Q: The target is shikimate kinase from Actinomycetaceae, with this sequence: MTIECVDTSVAGTVRDRESSGVPGLVLVGVSGAGKTAVGRAIASLTGMRLVETDDLVERQSGKSVAQLIIAGTGDVEQVRQECALRALGSAGAIVTVGASQIENEAVARRLQRLNDQGAAIVELYADVSEVARREGLNKPRSVGLGAPRAMLRLMIANLHEKYSEIANVLVDTRDKTVDEVSRTVIEQCKIALIL

The starting minibinder is: MDELDELLELLRQLLRVLNHFFPKSPDDDGDPDDFIKEFLEEIKDQIKIVMRIVNDDDDDEDEEDKEELREDAMKRLKDIIKELLKFA

Folding the sequences together gives this model.
């Protein structure tokens, strides 16, 4: 028997969000905050489908977001916007959104609408020290000149300010493992675990 | 002139990345954010380091030391681009 599990009684909170036609969970946050790792861990613990916006971009264009930006060919912002809006329509899924996409007006408006509808929109927070450590930016020969920490700090603060306007759950990832963060998200968003 | 060509390509990539994060608004009154000013100053300093090393004609310096310094400066510019792209 092939069953669409959207309306089962497995998870009341997840089922409620699925009934409203929204994702089960949206993860936002800066790079290095752990969106992909946490999304994968939550998918493993809950059975939820994981939809990553950046993967959709890569499948559609054949290039990563970074490659598209560096090449400067095509309309990278249009492709990213289309993929984000498509991902954010994935009812019941875990959706990850690219770090800078909160700057896109259409994406920000969709996230605000999802917040108004009661969707779980979680910001994974990290500061410049955690991002640098997790992304390997503290290499011995990049001290000072190759890693403009004041600039990164300002970029992180600006993005965090914008996320705080649309996210309804904040999870601080500093000094926490992926498993600890994932379980905190599950608990705060009342997501059912698989048994 | 391979050195100059490589620098020019890195600068083109950097400009594309900057335009991605800080596109000009039609109503921009020309008063840039302090964030943008600080960022541009950092970029200016990296460019000066590369240009000084590429154009250094001090014949008293060890060629191995000059090559290492040049490679370090080019790597720093590449690292800046890579770090910015983490926020895409």
């Amino acid at each position: 028997m092939t069953i669409e599990c959207v309306d089962t009684s497995v998870a009341g909170t997840v089922r409620d969000r699925e009934s409203s036609g929204v994702p089960g969970l949206v993860l936002v946050g800066v790079s290095g905050a752990g969106k992909t790792a946490v999304g994968r861990a939550i998918a493993s613990l809950t059975g939820m489908r994981l939809v990553e916006t950046d993967d959709l971009v890569e499948r559609q264009s054949g290039k990563s977001v970074a490659q598209l930006i560096i090449a400067g060919t095509g309309d990278v912002e249009q492709v990213r916007q289309e993929c984000a809006l498509r991902a954010l329509g994935s009812a019941g899924a875990i959706v990850t959104v690219g770090a800078s996409q909160i700057e896109n007006e259409a994406v920000a408006r969709r996230l605000q609408r999802l917040n108004d509808q009661g969707a779980a929109i979680v910001e994974l927070y990290a500061d410049v020290s955690e991002v640098a450590r997790r992304e390997g930016l503290n290499k011995p020969r990049s001290v000072g000149l190759g890693a403009p920490r004041a600039m990164l700090r300002l970029m992180i603060a600006n993005l965090h300010e914008k996320y705080s306007e649309i996210a309804n759950v904040l999870v601080d990832t500093r000094d926490k493992t992926v498993d600890e963060v994932s379980r905190t998200v599950i608990e705060q968003c009342k997501i059912a675990l698989i048994l | 002139m391979d050195e100059l060509d490589e620098l020019l390509e890195l600068l083109r990539q950097l400009l594309r990345v900057l335009n991605h994060f800080f596109p000009k608004s039609p109503d921009d009154d020309g008063d840039p954010d302090d964030f943008i000013k600080e960022f541009l100053e950092e970029i200016k300093d990296q460019i000066k380091i590369v240009m000084r090393i590429v154009n250094d004609d001090d014949d008293d310096e060890d060629e191995e030391d000059k090559e290492e310094l040049r490679e370090d400066a080019m790597k720093r510019l590449k690292d800046i681009i890579k770090e910015l792209l983490k926020f895409a």

A: All structures here are computed, and every statement about binding rests on a prediction of the interface rather than a measurement.

Q: What happens with leucine in place of Glu38, in the binder's second helix?

A: Predicted binding is essentially unchanged. Glu38 only grazes the target's Leu154, and leucine finds no lasting partner, so its added hydrophobic surface apparently goes unused. The starting design remains the template for further substitutions.

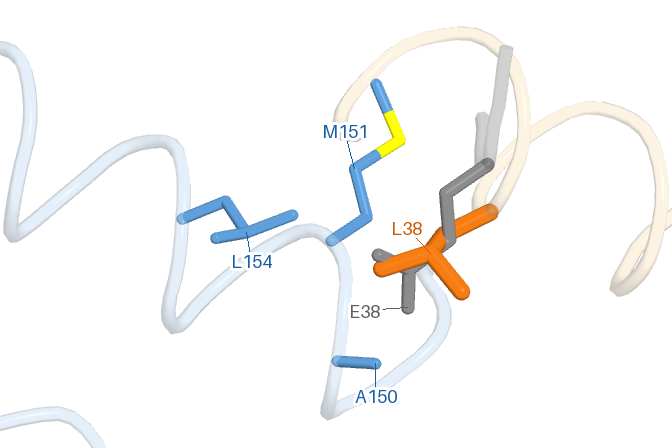
Leucine in place of Glu38 near the target's Ala150, Met151 and Leu154, with the old side chain gray, the new one orange and target residues blue. Throughout, dashed lines are the polar contacts of just the one model drawn; some don't hold up in repeat predictions, and the text doesn't count them.

Q: And methionine in place of Glu83, in the third helix?

A: This is predicted to strengthen binding. Glutamate lies against the target's Leu137 and Ala147, nonpolar neighbors that offer its charge little. Methionine keeps Leu137 and trades Ala147 for Leu152, and its flexible, uncharged chain probably suits these surroundings better. The variant becomes the template.

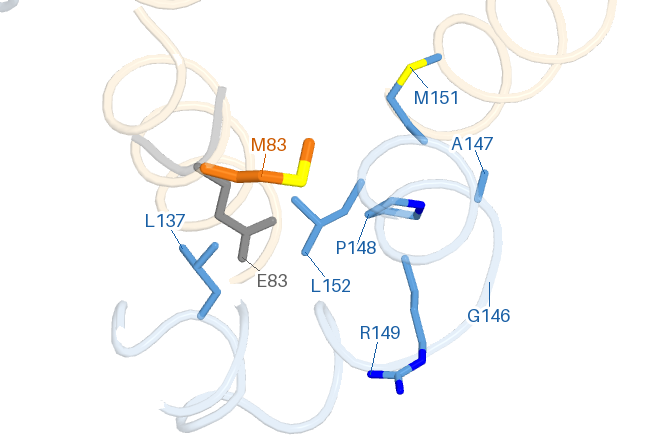
Methionine in place of Glu83, with the target's Leu137, Ala147, Pro148 and Leu152.

Q: What about phenylalanine in place of His20, in the first helix, with glutamine in place of Phe87, near the C-terminus?

A: The pair is predicted to strengthen binding and is carried forward. Phe20 gives up histidine's hydrogen bond to the target's Glu77, but still rests against that residue and Ile69, and adds Val76. Gln87 covers less of the target's hydrophobic surface than phenylalanine, retaining Leu152 and Met155, while its amide hydrogen-bonds to the backbone of the target's Ser31. Either exchange could supply the gain.

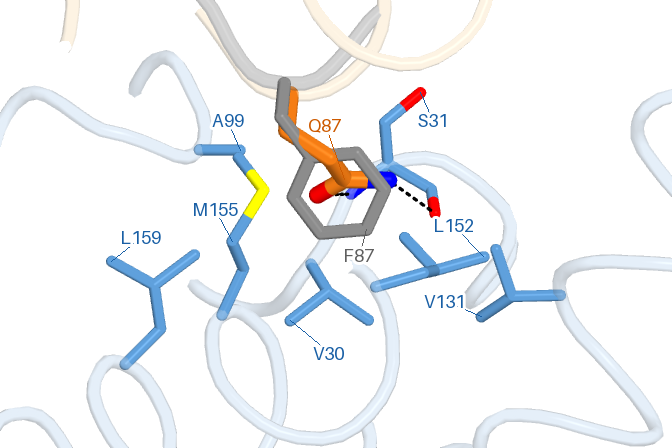
Glutamine in place of Phe87, with the target's Val30, Ser31, Leu152 and Met155.

Q: Suppose the binder has tryptophan in place of Phe39, arginine in place of Glu42 and methionine in place of Gln87?

A: The prediction is weaker binding, so the template stays. Trp39 leaves the target's Pro148 and Met151 for Met155, while Arg42 reaches Met151. Met87 makes nonpolar contacts but loses the hydrogen bond to the target's Ser31. The binder's Phe22 and Ile36 also lose Met151, suggesting disturbed packing, though no single substitution can be blamed.

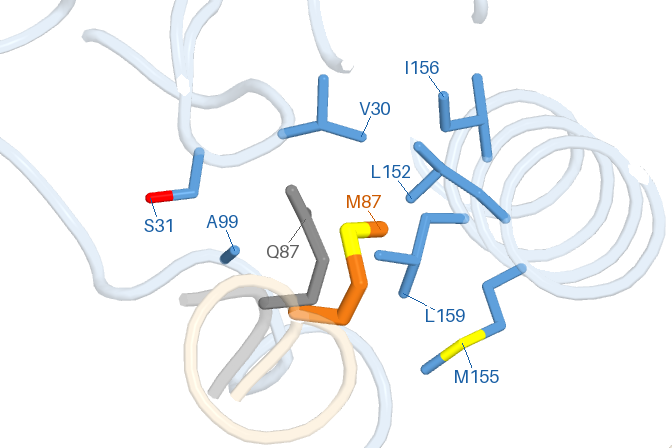
Methionine in place of Gln87, with the target's Val30, Ser31, Leu152 and Met155.

Q: How about leucine in place of Phe39, glutamate in place of Asp79 and leucine in place of Ile80?

A: Together they are predicted to weaken binding greatly, and are dropped. The binder's Phe39 and Ile80 both touch the target's Pro148, whereas the two leucines contact only Met151. Glu79 loses aspartate's contact with the target's Val143 and merely brushes Leu137. Uncovering the proline may contribute, since its ring offers a good nonpolar packing surface.

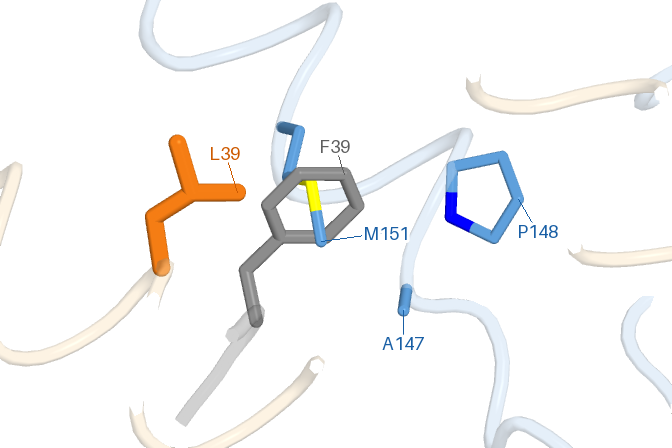
Leucine in place of Phe39, with the target's Ala147, Pro148 and Met151.

Q: What does phenylalanine in place of Glu42 do alone?

A: It is predicted to strengthen binding. From the second helix, glutamate hardly reaches the target's Ala147 and Pro148, while phenylalanine settles against both. Covering these nonpolar residues with a ring plausibly outweighs the loss of a hydrogen bond between the binder's Arg76 and the target's Ser142 backbone. This is the new template.

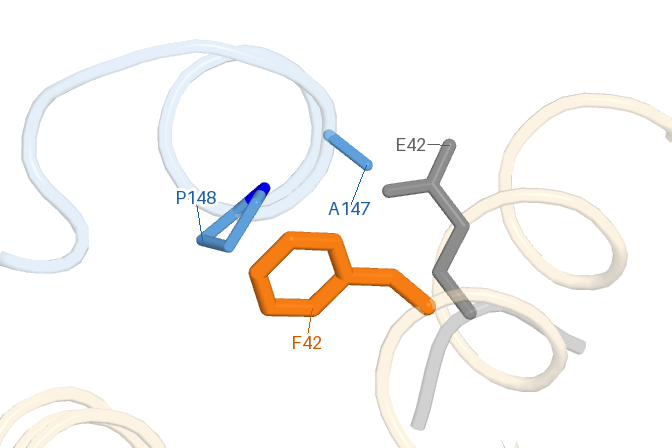
Phenylalanine in place of Glu42, with the target's Ala147 and Pro148.

Q: In the first helix, what follows from methionine in place of Gln13 and valine in place of Phe20?

A: Binding is predicted to weaken, leaving the template as it is. Met13 does not maintain glutamine's contact with the target's Ile70. Val20 keeps the target's Ile69 but loses Val76 and Glu77, perhaps because it is too short. The binder also shifts on the target, making the two effects hard to separate.

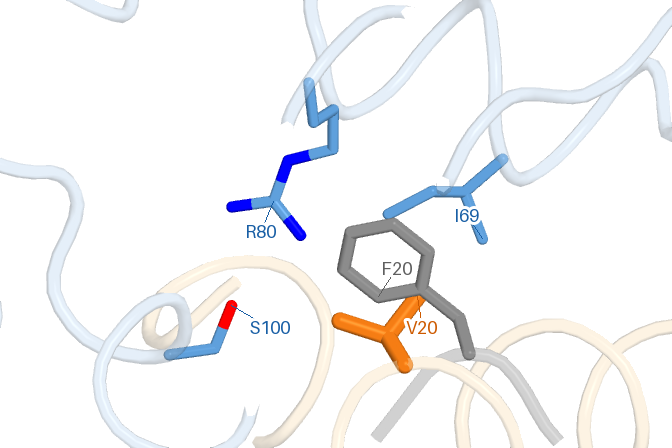
Valine in place of Phe20, with the old binder laid onto the new pose and the target's Ile69, Arg80 and Ser100 drawn.

Q: Take tyrosine in place of Arg12, valine in place of Phe35 and glutamate in place of Lys75, one in each helix.

A: Stronger binding is predicted, and all three join the template. Tyr12 forfeits arginine's hydrogen bond to the target's Ile70 backbone. Val35, however, nestles against the target's Ala150, Met151 and Leu154, where phenylalanine makes only glancing contact. Glu75 meets the target's Arg141, whereas lysine has no steady partner. Closer fit and complementary charge are both plausible causes, but neither is isolated.

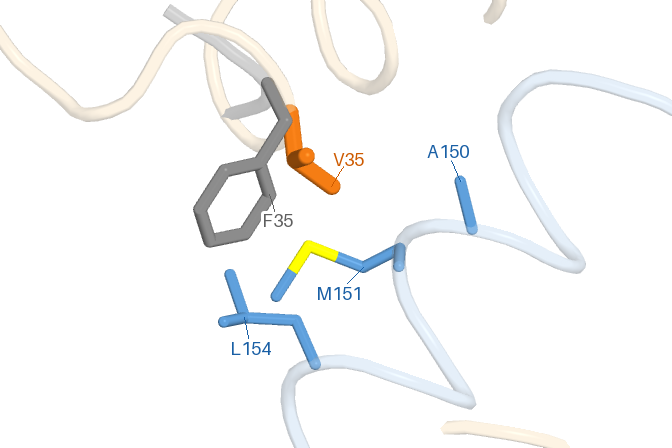
Valine in place of Phe35, with the target's Ala150, Met151 and Leu154.

Q: What about glycine in place of Phe21?

A: This is predicted to weaken binding sharply, and the variant cannot be placed on the target with confidence. In the template, which is kept, Phe21 leans on the target's Met155. Glycine removes that side chain and may also destabilize the end of the first helix.

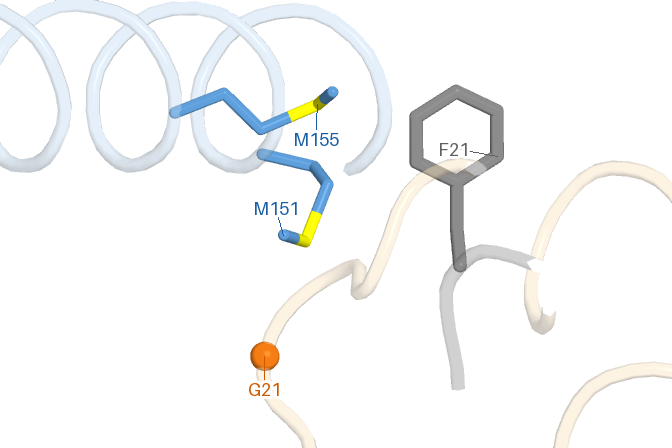
Glycine in place of Phe21, laid onto the earlier design's pose, with the target's Met151 and Met155.

Q: And glutamine in place of Arg16, threonine in place of Phe20 and alanine in place of Asp31?

A: Predicted binding weakens greatly, with no reliable placement, so the set is discarded. In the template, Arg16 touches the target's Ile70 and Gly72, Phe20 spans its Ile69, Val76 and Glu77, and the binder's loop residue Asp31 has no regular partner. Losing the ring at position 20 is a reasonable suspect, given the valine variant, but this remains an inference.

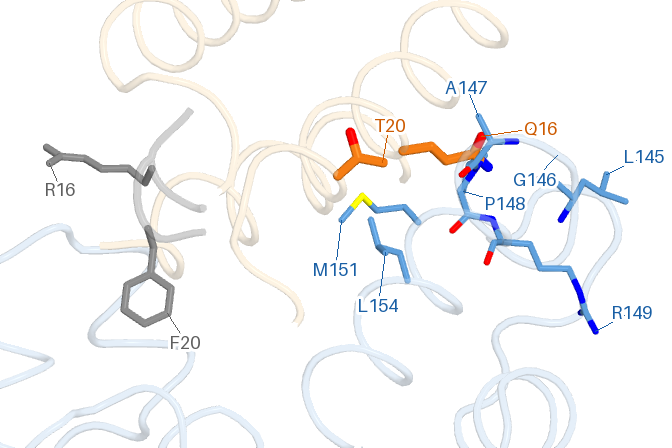
Threonine in place of Phe20 and glutamine in place of Arg16, laid onto the earlier design's pose, with target residues including Pro148, Met151 and Leu154.

Q: How does threonine in place of Ile80 fare?

A: It makes little difference to predicted binding, and the template stands. The smaller, more polar threonine loses the target's Pro148 and only skims Val143. The binder's Met83 picks up the proline contact, which may compensate.

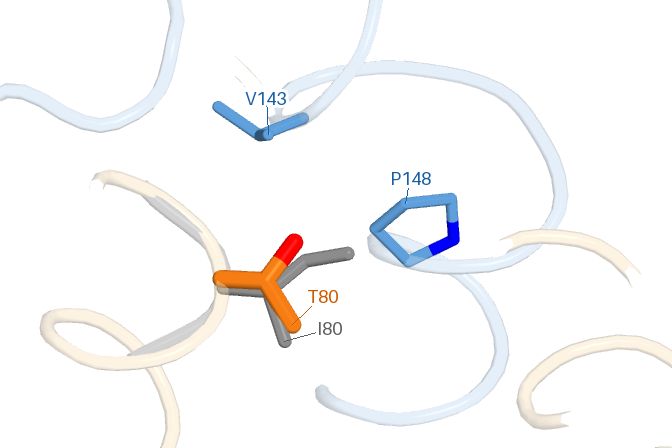
Threonine in place of Ile80, with the target's Val143 and Pro148.

Q: What of glutamine in place of Arg16, histidine in place of Phe21 and valine in place of Leu85?

A: Binding is predicted to stay about level, so these are not adopted. Gln16 preserves the contacts with the target's Ile70 and Gly72, and His21 still meets its Met155. Val85 retains the target's Ala66 and Ile70 but loses Ile69. Arginine's charge therefore seems dispensable at 16, and a polar ring appears acceptable at 21.

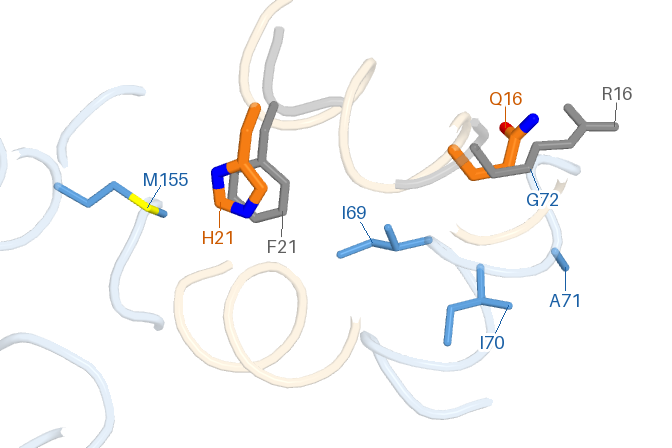
Glutamine in place of Arg16 and histidine in place of Phe21, with the target's Ile70, Gly72 and Met155.

Q: Consider glutamine in place of Asp33, in a loop, and leucine in place of the terminal Ala88.

A: The combination is predicted to weaken binding and is set aside. Gln33 loses a faint contact with the target's Leu154. Leu88 keeps its backbone hydrogen bonds to the target's Arg80 and Ser100 and adds contacts with Val65, Ile69 and Ala99. Meanwhile the binder's Phe20 loses the target's Val76, so leucine may be crowding it.

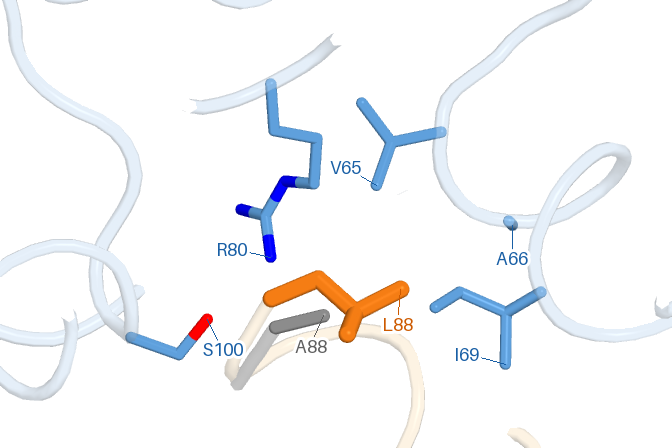
Leucine in place of Ala88, with the target's Val65, Ile69, Arg80 and Ser100.

Q: What happens with methionine in place of Phe39, isoleucine in place of Arg76 and valine in place of Ala88?

A: These too are predicted to weaken binding, and the template is retained. Met39 keeps the target's Pro148 and Met151, while Ile76 keeps its Arg141 and adds Leu145. Val88 reaches the target's Val65 and Ile69, and the binder's Phe20 again loses Val76. That repetition suggests a cost to bulk at 88, although neither variant changes it alone.

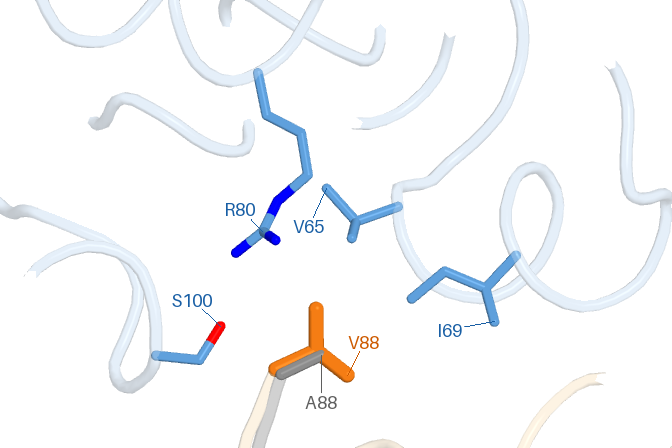
Valine in place of Ala88, with the target's Val65, Ile69, Arg80 and Ser100.

Q: And lysine in place of Asp27, with valine in place of Leu84?

A: A large weakening of binding is predicted, and neither is kept. Loop position 27 has no steady target contact in either form, and Val84 touches the target's Met155 as leucine does. The contacts do not explain the drop, though valine's lower helix propensity or the charge reversal could affect the binder's fold.

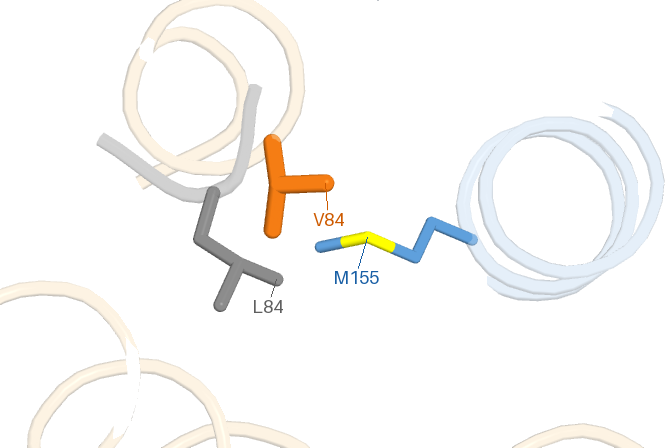
Valine in place of Leu84, with the target's Met155.

Q: Which design comes out best overall?

A: The template carrying Tyr12, Phe20, Val35, Phe42, Glu75, Met83 and Gln87 has a confidently modelled interface and is predicted to bind far more strongly than the start.

Its sequence is: MDELDELLELLYQLLRVLNFFFPKSPDDDGDPDDVIKEFLEFIKDQIKIVMRIVNDDDDDEDEEDKEELREDAMERLKDIIKMLLKQA

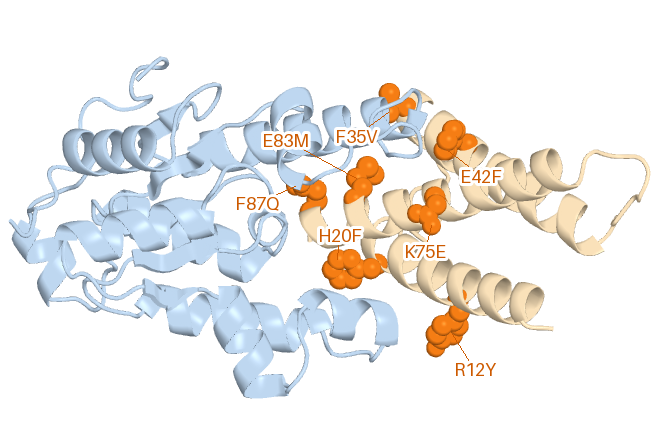
The final complex, with the target pale blue, the binder pale orange and side chains that differ from the start as orange spheres.

Q: What does this target want from a binder?

A: The predictions favor nonpolar coverage of the target's surface from Ala147 to Met155. The clearest evidence is for binder Phe42 against Ala147 and Pro148, and binder Met83 against Leu137 and Leu152. The binder's Val35, Phe39, Leu84 and a ring at 21 complete that coverage, while its Phe20 and Leu85 engage a second patch around the target's Ile69.

The favored polar contacts join binder acids at 72 and 75 to the target's Arg141, binder Lys86 to Glu135, binder Gln87 to the Ser31 backbone, and the backbone of binder Ala88 to Arg80 and Ser100.

The predictions argue against glycine at binder position 21. Less certainly, since these changes come in groups, they disfavor small residues at 20, replacing Phe39, valine at 84 and bulk at 88.